Engineer: The starting design is a nanobody against a HIT family protein from Actinomycetes.

Target sequence: MGSVFSAIINGDLPGRFVWEDEDVVAFLTIAPITQGHTLIVPRKEVDHWQEVDGELWTKVMDVARIVGQAVRPAFDAPRAGLLIAGLEVPHLHVHVFPAYDLGDFNISNANPDPSQESQDDAMTKLRGALRDLGYANNVPD

Starting nanobody: DVQLQASGGGSVQAGGSLRLSCVASQNLDFFLTVGWYRQVPGSQRERVALIYLTRPFYAGSVEGRFTISRDNAKNSIYLQMNNLKPEDSAVYYCRAGNADEYWGQGTQVTVSS

How does it sit?

Analyst: All structures and binding effects here come from computation, not measurement. Numbering is sequential along each chain, not by an antibody scheme.

The binder mostly meets target loops. In CDR2, Tyr52 lies against target Ile30 and Ala31 and hydrogen-bonds to Thr29, while Leu53, Thr54 and Arg55 surround target Glu88. Binder Tyr37, Arg47, Leu50 and Phe57 cover target Pro112 and Asp113. Leu32 in CDR1 meets target Val4 and Ile30, and CDR3 reaches target Pro14 and Gln116.

Engineer: With that as the baseline, what does F30G/L53G/F57I do?

Analyst: Predicted binding is much weaker, with no reliable pose. Binder Phe30 only grazes the target, but glycine removes Leu53's side chain from target Glu88 and Val89, and isoleucine replaces the ring against Pro112. Lost packing is a plausible cause.

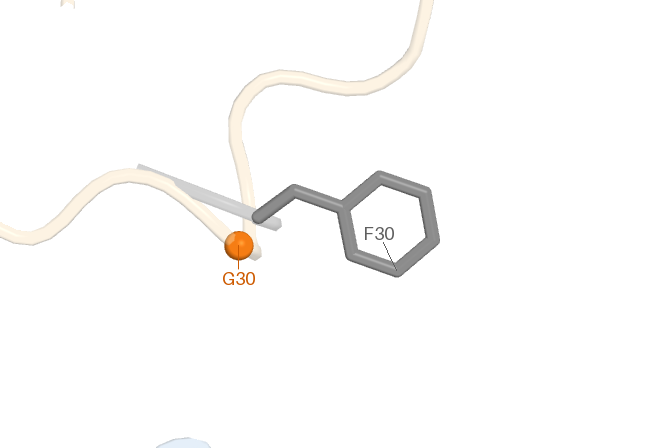
F30G is overlaid on the baseline pose, with the old side chain gray and the new orange; target residues, blue in close-ups, are too distant to appear. Only one of the repeated predictions is pictured each time, with dashes for its possible hydrogen bonds; a bond that most other predictions lack is treated as absent in the text.

Engineer: And F30Y/T33R/L50R/Y52H?

Analyst: It is expected to reduce affinity sharply, and the pose becomes uncertain. Two bulky, charged arginines may fit poorly near target Ile30 and Pro112, and histidine may not reproduce Tyr52's contacts.

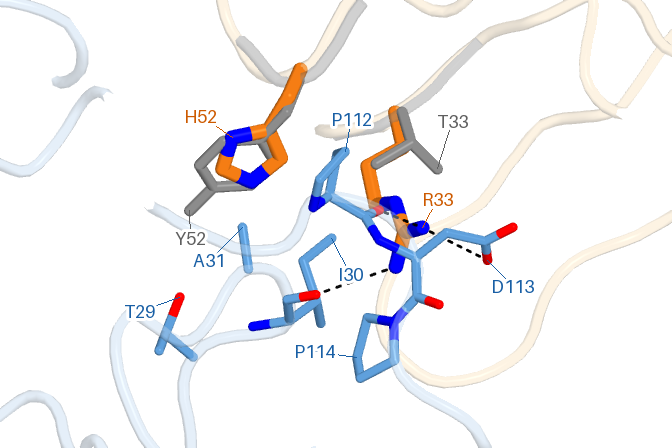
Y52H and T33R are shown with target Thr29 to Ala31 and Pro112 to Pro114.

Engineer: What about D29E/L50V?

Analyst: Predicted affinity increases, making this the baseline. Binder position 29 has no lasting contact either way, and Val50 rests on target Pro112 as leucine does. The smaller side chain may let its neighbors settle: binder Arg47 gains a hydrogen bond to target Asn111, Phe57 meets Ala110, and Asn98 meets Pro14.

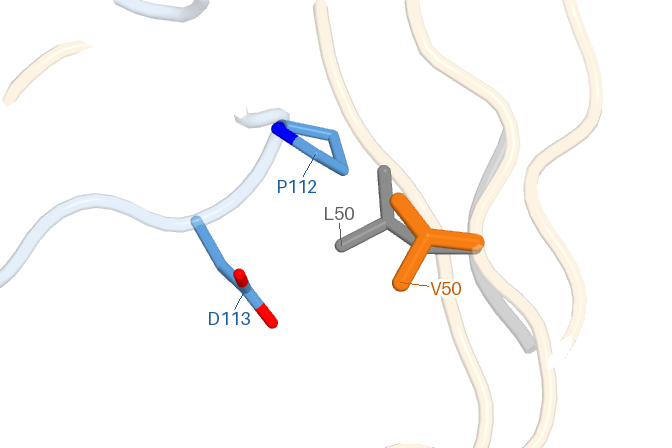
L50V is shown beside target Pro112 and Asp113.

Engineer: How does F30R/P56T/G97R compare?

Analyst: Predicted binding is essentially unchanged, so the baseline stays. Unlike glycine, binder Arg97 reaches far enough to hydrogen-bond to the backbone of target Ile30 and Pro112, and Arg95 gains a salt bridge to target Asp113. However, binder Arg47 loses Asn111 and Pro112, Phe57 loses Ala110, and position 30 gives up packing on target Met1. Gains and losses may cancel.

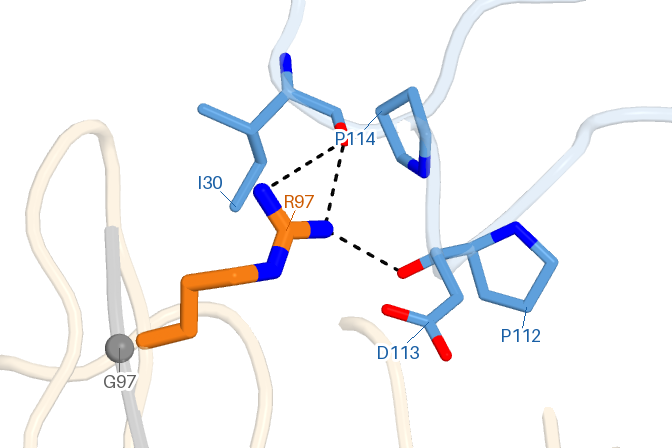
G97R is shown with target Ile30 and Pro112 to Pro114.

Engineer: What happens with F30L/Y52R/T54V/F57R?

Analyst: This candidate is predicted to destabilize the complex greatly, leaving no dependable pose. Valine lacks the hydroxyl that Thr54 can offer target Glu88. Arginines also replace the rings against target Ile30, Ala31 and Pro112, nonpolar surfaces that probably suit charge poorly.

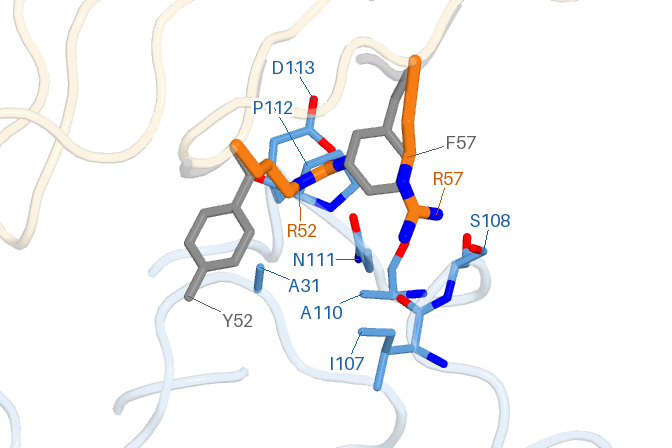
Y52R and F57R are overlaid on the baseline pose near target Ala31, Ile107 and Ala110 to Asp113.

Engineer: And F30D/L53A/N98I/D100N?

Analyst: Predicted affinity falls steeply, again without a trustworthy pose. Alanine shortens the side chain against target Glu88 and Val89, while the other substitutions alter contacts with target Met1 and Pro14. Their effects cannot be separated.

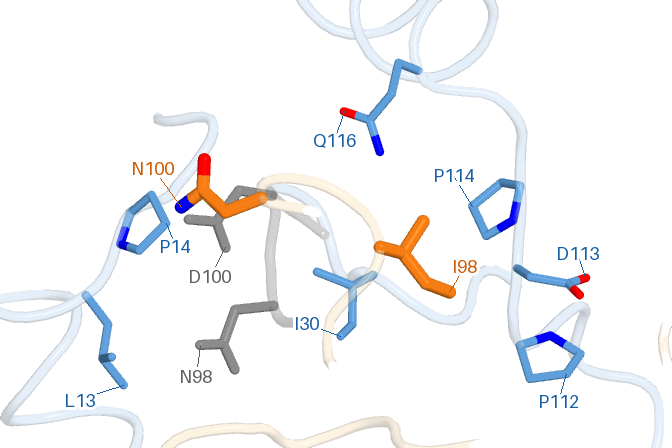
N98I and D100N are overlaid on the baseline pose near target Leu13, Pro14, Ile30 and Gln116.

Engineer: What about F30R/T33S/P56T/G97R?

Analyst: Predicted binding is stronger, and all four substitutions enter the baseline. Binder Arg97 again bonds to the backbone of target Ile30 and Pro112, and Arg95 pairs with Asp113. Binder Arg30 now lies against target Leu13, and Ala99 makes a backbone hydrogen bond to target Arg16. Thr56 makes no stable contact.

Only T33S separates this from the earlier neutral candidate, so it makes the difference in this setting. Serine touches target Ile30 less than threonine does, so dropping the methyl group may help by making room for Arg97.

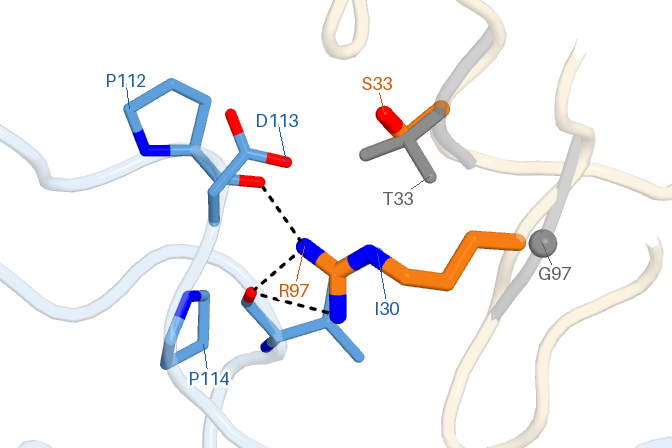
G97R and T33S are shown with target Ile30 and Pro112 to Pro114.

Engineer: How does Y52L/R95A/R97L fare?

Analyst: It is expected to reduce affinity. Binder Leu52 contacts target Ala31 and Pro112 but loses Ile30 and the hydrogen bond to Thr29. Ala95 gives up the salt bridge, and Leu97 cannot supply arginine's hydrogen bonds. Binder Glu101 regains target Gln116, apparently too little compensation.

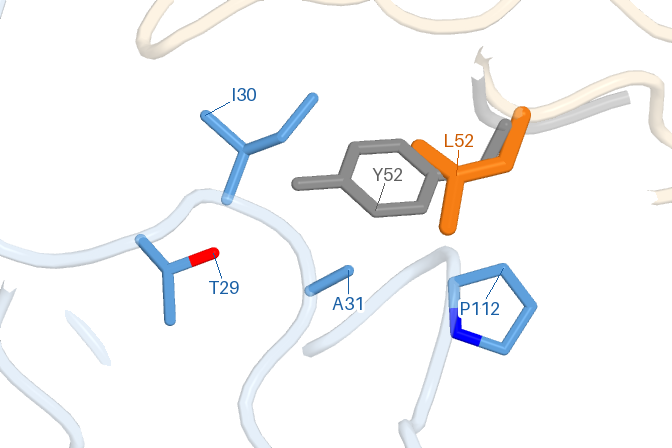
Y52L is shown with target Thr29, Ile30, Ala31 and Pro112.

Engineer: And Y52I/L53H/E101P?

Analyst: Predicted binding is far weaker, and the pose is unresolved. Isoleucine removes the ring against target Ile30 and Ala31, and histidine brings polarity beside target Val89. Glu101 hardly meets the target, though proline could distort CDR3.

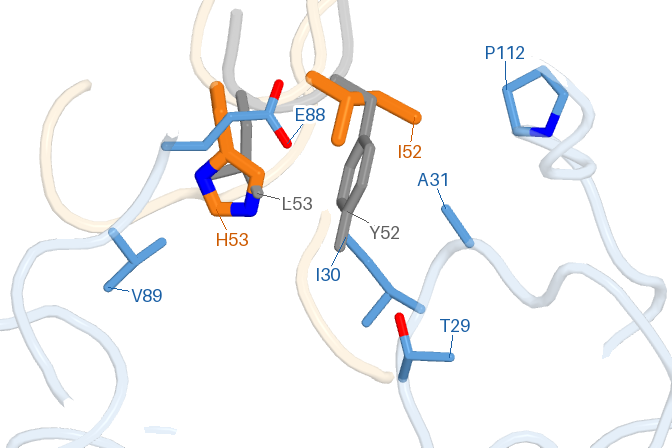
Y52I and L53H are shown with target Thr29 to Ala31, Glu88, Val89 and Pro112.

Engineer: What does S33V/V50L/Y58F do?

Analyst: Predicted affinity decreases. The substituted residues' own contacts change little, but binder Arg47 loses target Pro112 and its baseline salt bridge to Asp113, and Tyr52 loses its bond to target Thr29. Extra bulk at 33 and 50 may displace these neighbors, consistent with the earlier gains from smaller residues.

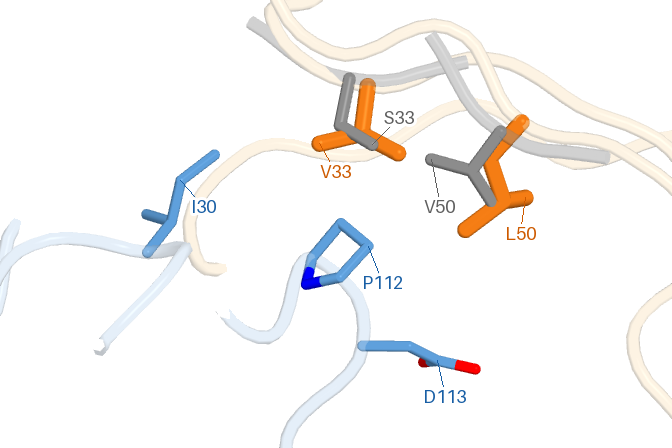
V50L and S33V are shown with target Ile30, Pro112 and Asp113.

Engineer: What about S33Q/R97I/N98Y?

Analyst: Predicted binding weakens greatly despite new contacts: binder Gln33 bonds to the backbone of target Pro112, and Tyr98 lies against target Leu13 and Pro14. The losses probably matter more. Ile97 lacks arginine's hydrogen bonds, binder Arg30 leaves Leu13, and Arg47 loses its salt bridge.

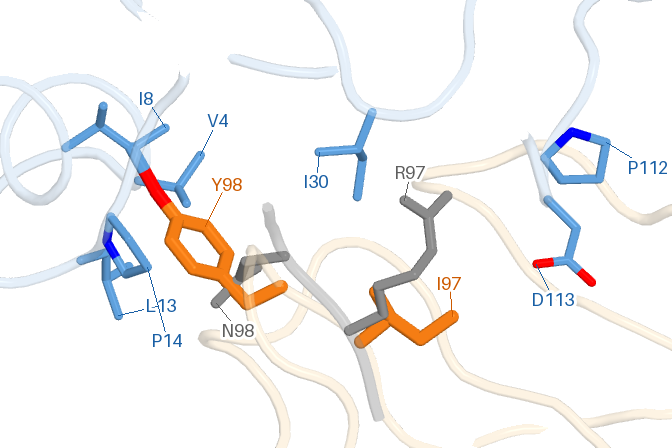
R97I and N98Y are shown with target Leu13, Pro14, Ile30 and Pro112, among others.

Engineer: And F57H/D100P?

Analyst: It is predicted to destabilize the complex severely. Binder His57 and Pro100 keep their predecessors' contacts with target Pro112 and Pro14, respectively. However, the Arg47 salt bridge disappears, as does Ala99's backbone bond to target Arg16, perhaps because the adjacent proline constrains CDR3.

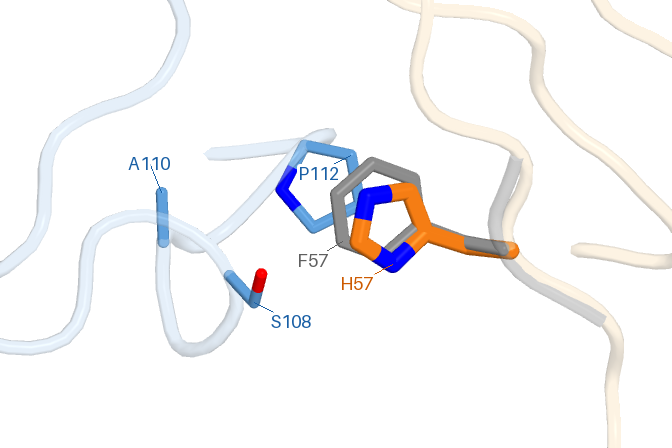
F57H is shown with target Ser108, Ala110 and Pro112.

Engineer: How does R30V/F57Y/R95N compare?

Analyst: It is expected to enhance affinity and becomes the baseline. Binder Val30 offers a compact nonpolar contact to target Leu13, and Tyr57 keeps a ring on target Pro112. Asn95 gives up the salt bridge to target Asp113, so that pairing is dispensable here. Binder Arg97 shifts from target Ile30 toward Asp113. The contacts do not clearly explain the gain.

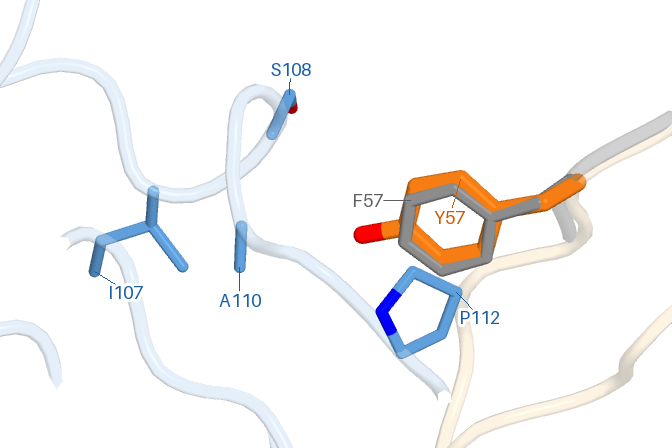
F57Y is shown with target Ile107, Ser108, Ala110 and Pro112.

Engineer: What happens with L32F/R55P/R97K/A99T?

Analyst: Predicted affinity drops sharply, and no credible pose emerges. Proline cannot form Arg55's salt bridge to target Glu88 or its bond to the Ile107 backbone. Lysine offers fewer hydrogen-bonding options than Arg97, while larger residues at 32 and 99 may crowd target Val4 and Pro14, respectively.

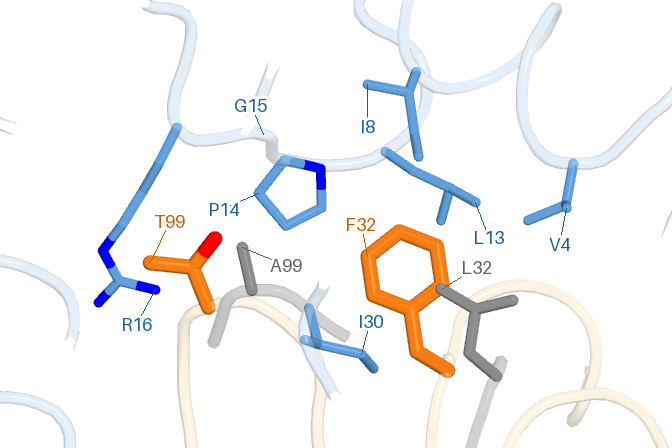
A99T and L32F are shown with target Val4, Ile8, Leu13 to Arg16 and Ile30.

Engineer: And L53V/R55K?

Analyst: Predicted binding is much weaker, conservative as these substitutions look. Binder Val53 no longer reaches target Val89. Lys55 keeps the charge but only brushes target Ser108, losing Glu88 and Ile107. The unchanged binder Thr54 also lets go of Glu88, suggesting that these three positions work as a unit.

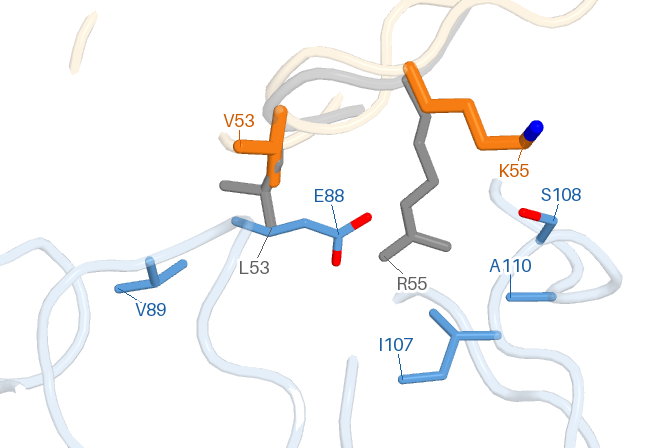
R55K and L53V are shown with target Glu88, Val89, Ile107, Ser108 and Ala110.

Engineer: Which design is best overall?

Analyst: The one carrying D29E/F30V/T33S/L50V/P56T/F57Y/R95N/G97R. Its predicted binding is far stronger than the starting design's, and its interface is modelled with confidence.

Final nanobody: DVQLQASGGGSVQAGGSLRLSCVASQNLEVFLSVGWYRQVPGSQRERVAVIYLTRTYYAGSVEGRFTISRDNAKNSIYLQMNNLKPEDSAVYYCNARNADEYWGQGTQVTVSS

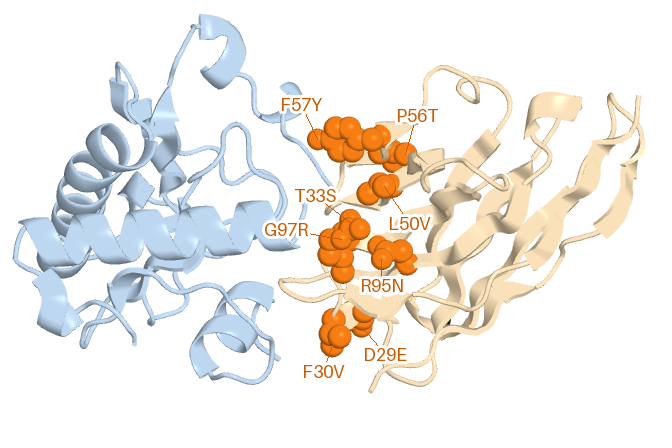
The final complex shows the target in pale blue, the binder in pale orange and side chains that differ from the start as orange spheres.

Engineer: What does this target want from a binder?

Analyst: The predictions favor keeping binder Leu53, Thr54 and Arg55, which supply packing, hydrogen bonds and charge around target Glu88. They favor tyrosine at 52 against target Ile30 and Ala31, and tyrosine or phenylalanine at 57 against Pro112. Binder Tyr37, Arg47 and Arg97 provide polar partners for target Asp113 and the Pro112 backbone, apparently helped by small residues at 33 and 50. Nonpolar Val30, Leu32 and Ala99 cover target Leu13, Val4 and Pro14, respectively.

They disfavor shortening Leu53, replacing Arg55 or Arg97, removing Tyr52's ring, enlarging 33 or 50, and putting proline at the interface. Because the substitutions come in groups, these preferences are largely inferences.